Interviewer: At this site a loop glycine, with no side chain to offer, makes backbone hydrogen bonds with both CDR1 and CDR3 of a nanobody. It belongs to our target, the RQC P-site tRNA stabilizing factor from the Terrabacteria group.

The target sequence, possibly one domain, is: MRIDKYLKVSRLVKRRTLAKEVCEHGHVIVNGKVVKPGHEVNVGDELELQLPSGVRRVVIEKIAENVPAKAAAELYREV

The starting nanobody is: QVQLVETGGGLVQPGGSLRLSCTASGFTIEDYLMNWVRQAPGKGLEWLSSIVGPGATTTYADSVKGRFTISRDNAKNTLYLQMNSLQPDDTAVYFCARHNLAGRISPKGYWGQGTQVTVSS

In silico complex, binder last:
Amino acid sequence: MRIDKYLKVSRLVKRRTLAKEVCEHGHVIVNGKVVKPGHEVNVGDELELQLPSGVRRVVIEKIAENVPAKAAAELYREV
Amino acid sequence: QVQLVETGGGLVQPGGSLRLSCTASGFTIEDYLMNWVRQAPGKGLEWLSSIVGPGATTTYADSVKGRFTISRDNAKNTLYLQMNSLQPDDTAVYFCARHNLAGRISPKGYWGQGTQVTVSS
């Protein structure tokens, strides 16, 4: 799954267009590397997100599509 | 092959300043989260500071905020740590490291050999 899609599905970012924008500006770090919106993510990947609301650091626990908002936080673990 | 080489350590008096350098090879430091970490005698590893991304976003541990400044020269592929107002408690081996998250220490990352900083009268 692309990082820009994962950020939207997990509700870490509310819109996919915003997820692409933060990636393009170098604000998304996967396993210590600055990534582009098309970067493919895996379970166990360590993310740093430099968002307007602040910095979030998470580990990918699950990659799934069509996740309801109620369950979206189960896709990752805060660190 | 990824290599990190620290230089600039030494003996300095309390209140003094020192600038550490870390030259990277085998990768472009601008593309990665880069870190300074230290280990004082008989203590565990302490994360100090990180820099990442084209905007050069910096983060600092509370213990060094306001005294230490991380920077980089992307053209020289070199990371820096400017250390001011040094005190005896800053005595440690200082490492540059490429690992996955700011504020954390990962043994799986790439590490330099370290440079000794000694703050003593």

Designer: Every structure and binding verdict here comes from computation rather than experiment. Numbering is sequential along each chain, with no antibody scheme.

Interviewer: True or false: L33F, in the binder's CDR1, would outperform the starting design.

Designer: False, it is predicted to do far worse. The leucine rests against target G32, and their backbones share a hydrogen bond. Phenylalanine may crowd that approach, but there is no reliable pose to inspect.

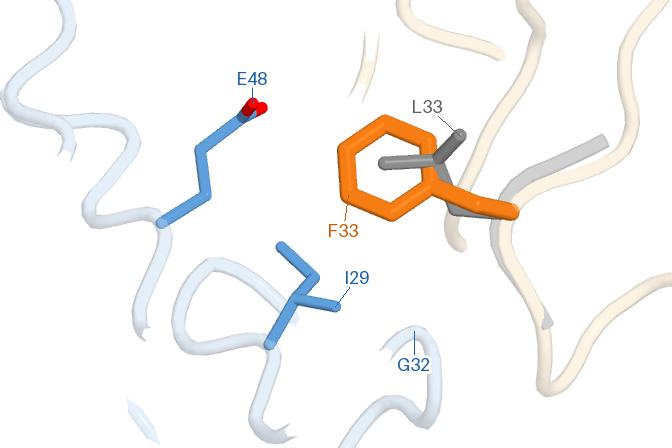
L33F near target I29, G32 and E48, with the old side chain gray, the new one orange and target residues blue. These views use one predicted model apiece and draw its polar contacts as dashes; the text counts only contacts that most of the models share.

Interviewer: Which binds more tightly, P54N in CDR2 or the starting design?

Designer: The starting design, by a wide predicted margin. The proline sits against target G26, while the asparagine variant finds no convincing placement. Proline's rigidity may help shape this loop.

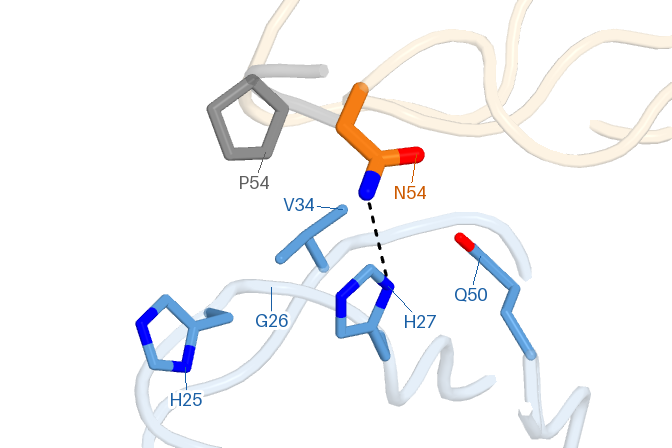
P54N near target H25, G26, H27 and V34.

Interviewer: Is A102E, in CDR3, a neutral swap?

Designer: No, it is modelled as very detrimental. The alanine only grazes target E48 and R57. Glutamate might be repelled by E48, though the variant's pose is too uncertain to tell.

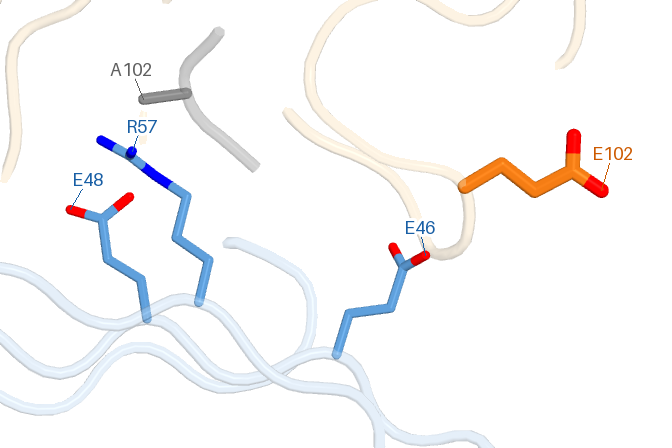
A102E laid onto the earlier design's pose, near target E46, E48 and R57.

Interviewer: Does L33T lose affinity?

Designer: Yes, a large loss is expected. Leucine's fit against target G32 gives way to an unresolved pose. Threonine is smaller, so bulk alone cannot explain this position; its polarity or its branching near the backbone may matter.

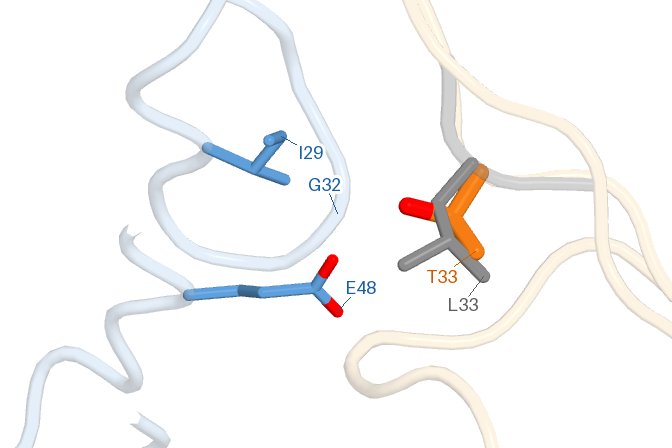
L33T near target I29, G32 and E48.

Interviewer: Is Y32W, in CDR1, worse at binding?

Designer: No, it is predicted to be better, and it becomes the best design so far. Tyrosine lies against target K33, whereas tryptophan covers both G32 and K33. Its broader ring probably suits the backbone that glycine leaves exposed.

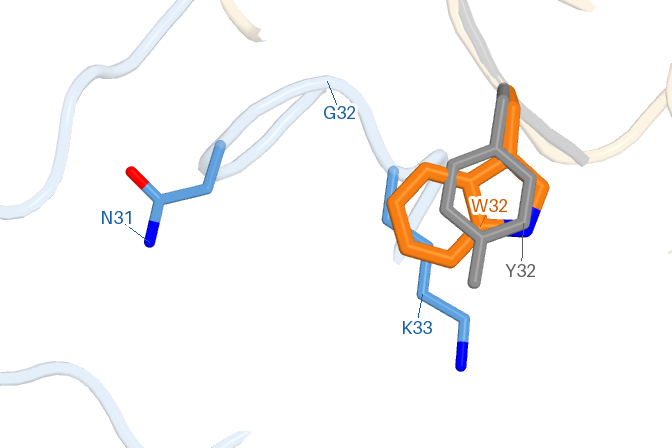
Y32W near target N31, G32 and K33.

Interviewer: Is binding preserved when A102Y is added?

Designer: No, predicted binding is reduced. Tyrosine turns alanine's faint touch on target E48 into packing and a hydrogen bond, but binder N100 loses its hydrogen bond to target E46. The new contact may cost more than it brings.

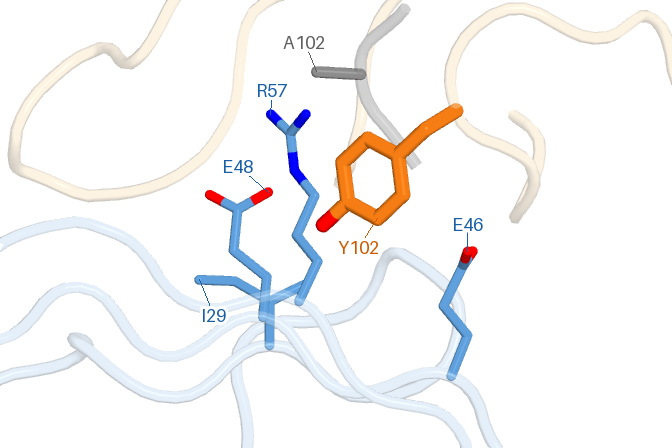
A102Y near target I29, E46, E48 and R57.

Interviewer: True or false: L101F, in CDR3, would beat the best design so far.

Designer: True in the predictions, so it is kept. Leucine contacts target E46 and R57; phenylalanine also reaches E48 and V79, and binder A102 gains backbone hydrogen bonds to target E48 and R57. Charged side chains have carbon stems that a flat ring can lie across.

That apparently outweighs the costs. Binder R104 loses its salt bridge to target E46 and nears the like-charged R57, binder N100 loses its backbone bond to target G32, and binder T57 stops packing against target Q50.

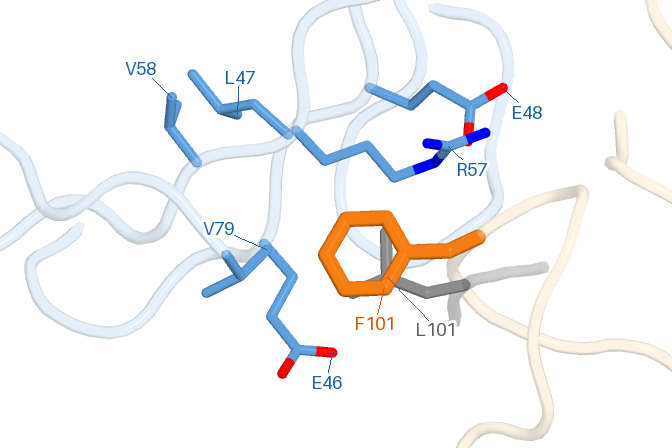
L101F near target E46, E48, R57 and V79.

Interviewer: Compare L33A in CDR1 plus H99L in CDR3 with the best design so far. Which binds more tightly?

Designer: The double variant is expected to, and both swaps carry forward. Alanine gives up leucine's packing on target I29 and G32 but keeps the backbone bond. Binder position 99 only skims G32, before and after. Binder N100 regains its backbone bond to G32, while binder P54 leaves target G26. The loops may settle better around the glycine, but neither swap can be credited alone.

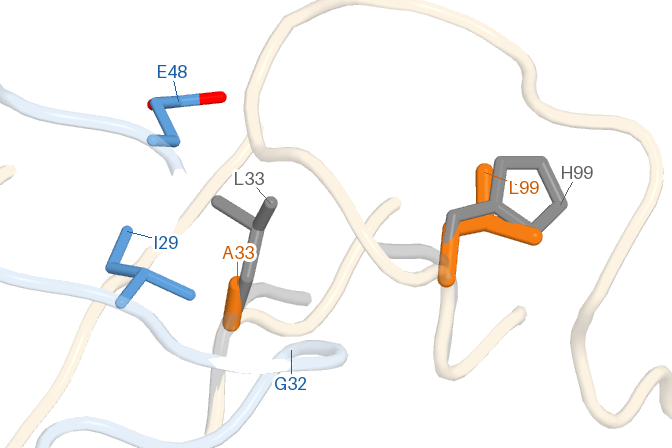
L33A and H99L near target I29, G32 and E48.

Interviewer: Is F101H with G103D, both in CDR3, a neutral step?

Designer: No, the computed effect is strongly detrimental. Histidine hydrogen-bonds to target E46 and E48, but retains phenylalanine's packing only on R57. Where glycine hardly met R57, aspartate forms a salt bridge, yet also sits near the negative E48. Hydrogen bonds from binder A102 to target R57 and binder R104 to target V79 disappear. Lost packing and repulsion could both contribute.

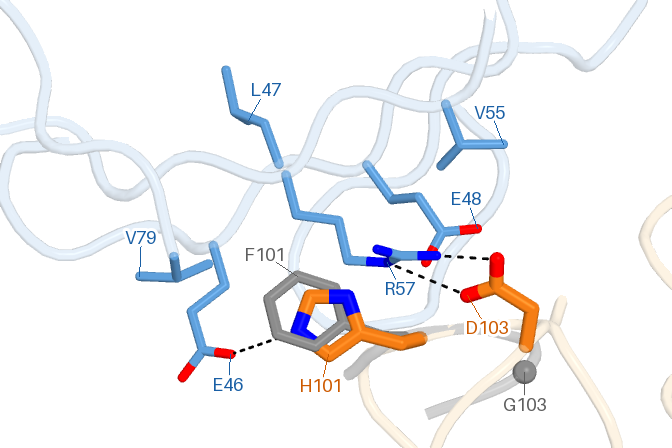
F101H and G103D near target E46, E48, R57 and V79.

Interviewer: Does going back to leucine, F101L, lose affinity?

Designer: Yes, predicted affinity drops sharply. The side chain still meets target E46 and R57 but lets go of E48 and V79, and binder A102 loses its backbone bond to E48. Extra packing on target G26 and G32 does not compensate, which suggests the ring's reach matters.

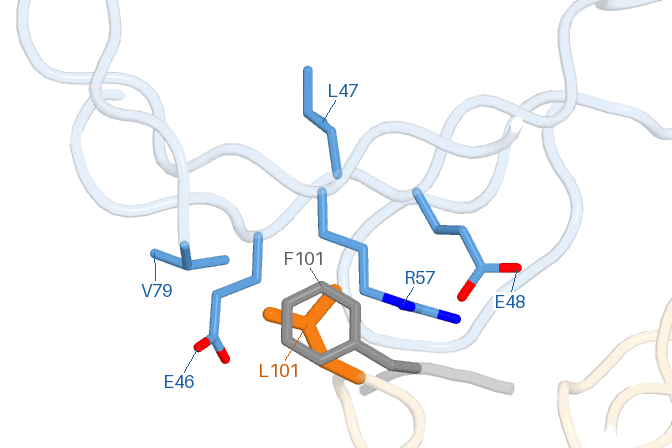
F101L near target E46, E48, R57 and V79.

Interviewer: Is F101M worse than the best design so far?

Designer: Yes, far worse as modelled. Methionine keeps target E46, R57 and V79 but trades E48 for L47. Binder N100 loses its hold on target E46, and binder A102 its backbone bond to E48. A flexible chain may support its neighbours less well than a ring.

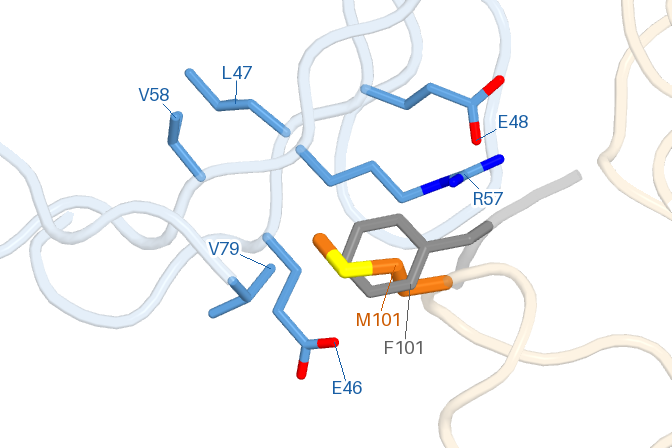
F101M near target E46, L47, E48, R57 and V79.

Interviewer: Is binding preserved with A33S in CDR1?

Designer: No, it is predicted to fall. Serine keeps alanine's backbone bond to target G32 and adds packing there, while binder R104 stops leaning on target R57. The contacts give no clear cause, though a hydroxyl without a partner could be costly.

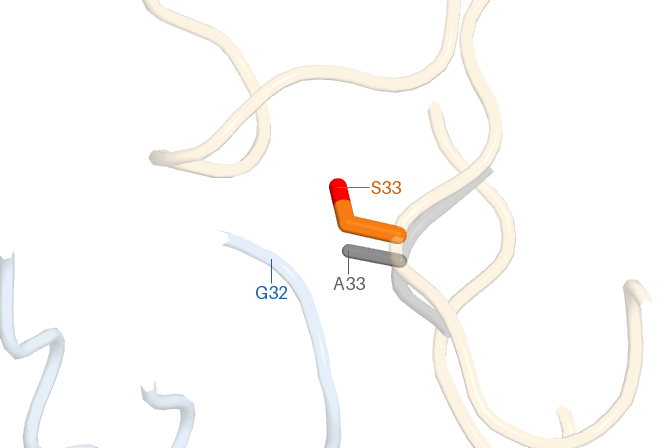
A33S near target G32.

Interviewer: True or false: A33S with A102R would outperform the best design so far.

Designer: False, it is expected to fall far short. Serine again adds contact with target G32. Arginine keeps alanine's backbone bonds and adds packing and a salt bridge with target E48, while binder K108 pairs with target E46. These gains leave the result unexplained, but serine alone costs less, so arginine probably adds to the harm.

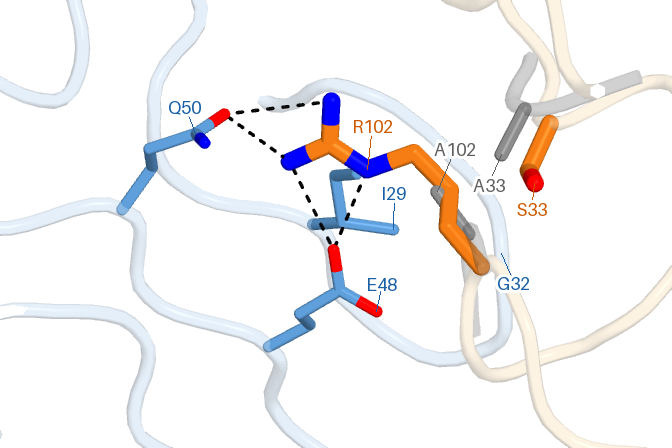
A33S and A102R near target I29, G32, E48 and Q50.

Interviewer: Which binds more tightly, L99Y in CDR3 or the best design so far?

Designer: The predictions heavily favor the existing design. Leucine scarcely reaches target G32, whereas tyrosine presses on N31, G32 and E46 and hydrogen-bonds to E46. The pose shifts, and binder N100 loses its packing on N31 and its bonds to G32 and E46. Tyrosine seems to displace a well-placed neighbour.

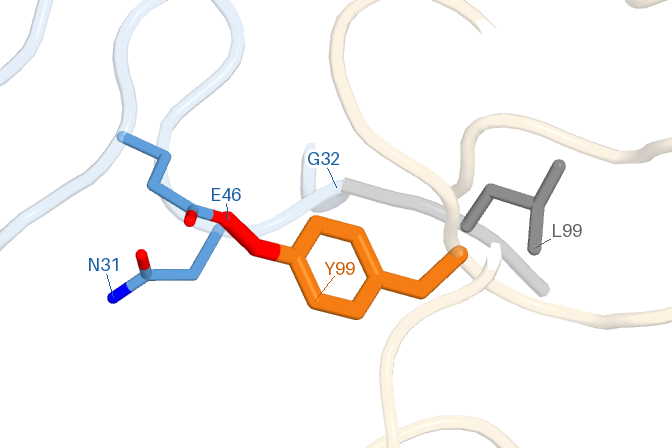
L99Y near target N31, G32 and E46.

Interviewer: Is K108Y, in CDR3, neutral?

Designer: No, it is computed to be detrimental. Lysine just brushes target G44 and E46, and tyrosine brushes only E46, so the contacts explain little. A positive charge may help near that glutamate even at a distance.

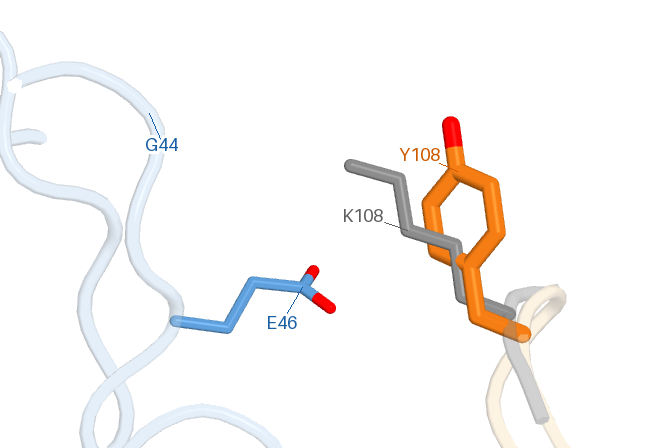
K108Y near target G44 and E46.

Interviewer: Does F101W with G103E lose affinity?

Designer: Yes, the predicted loss is large. Tryptophan keeps phenylalanine's partners and adds target L47, and glutamate makes a salt bridge to target R57 that glycine cannot. Binder K108 also pairs with target E46. However, binder N100 loses packing on E46, and binder R104 its bond to the backbone of target V79. A bigger ring or the loss of glycine's flexibility might strain CDR3; this step cannot separate them.

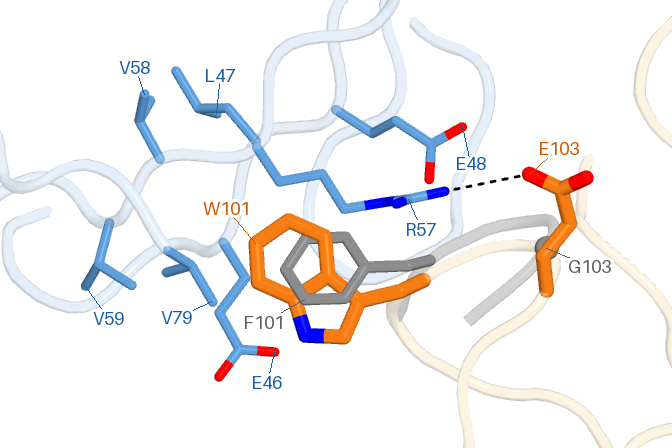
F101W and G103E near target E46, L47, E48, R57 and V79.

Interviewer: Is D31E, in CDR1, worse at binding?

Designer: No, it is predicted to be about equivalent, and the aspartate stays. Both residues bond backbone to backbone with target V34. Glutamate adds packing and a salt bridge with target K33, perhaps too exposed to water to pay off.

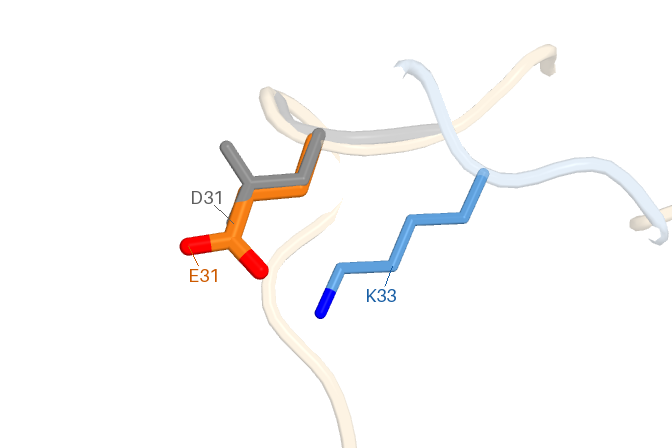
D31E near target K33.

Interviewer: Which design is best overall?

Designer: The one carrying Y32W, L33A, H99L and L101F. It is predicted to bind far better than the start, with a confidently modelled interface.

Its sequence is: QVQLVETGGGLVQPGGSLRLSCTASGFTIEDWAMNWVRQAPGKGLEWLSSIVGPGATTTYADSVKGRFTISRDNAKNTLYLQMNSLQPDDTAVYFCARLNFAGRISPKGYWGQGTQVTVSS

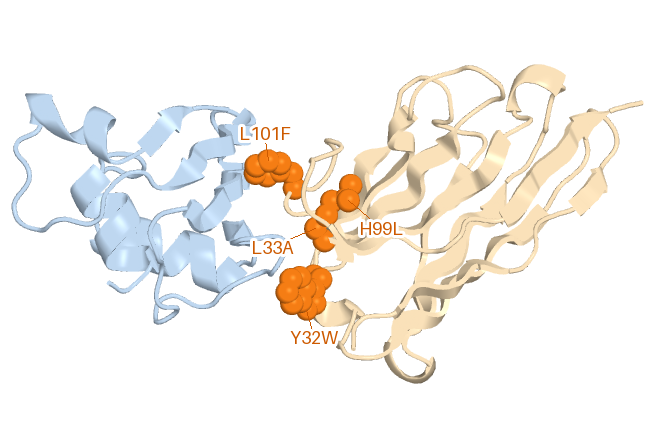
The final complex, with the target pale blue, the binder pale orange and side chains changed from the start as orange spheres.

Interviewer: What does this target want from a binder?

Designer: The predictions favor backbone hydrogen bonds flanked by aromatic packing. Binder D31 bonds to target V34, binder A33 and N100 to target G32, and binder A102 to target E48 and R57. Tryptophan at binder position 32 covers target G32 and K33, while phenylalanine at 101 spans target E46, E48, R57 and V79, much outdoing leucine or methionine. Asparagine at binder 100 holds target N31 and E46, with support from binder V52 on target I29 and binder R104 on target R57 and V79.

Elsewhere in the binder, they favor alanine at 33 together with leucine at 99, proline at 54, alanine at 102 and lysine at 108, and accept either acid at 31. They disfavor aromatic or hydroxyl-bearing residues at 33, tyrosine at 99 and large side chains at 102. Glycine is the safer choice at 103, though acids there appear only alongside swaps at 101. Added salt bridges bring no predicted gain in these variants, so avoid pursuing them at the expense of the backbone fit.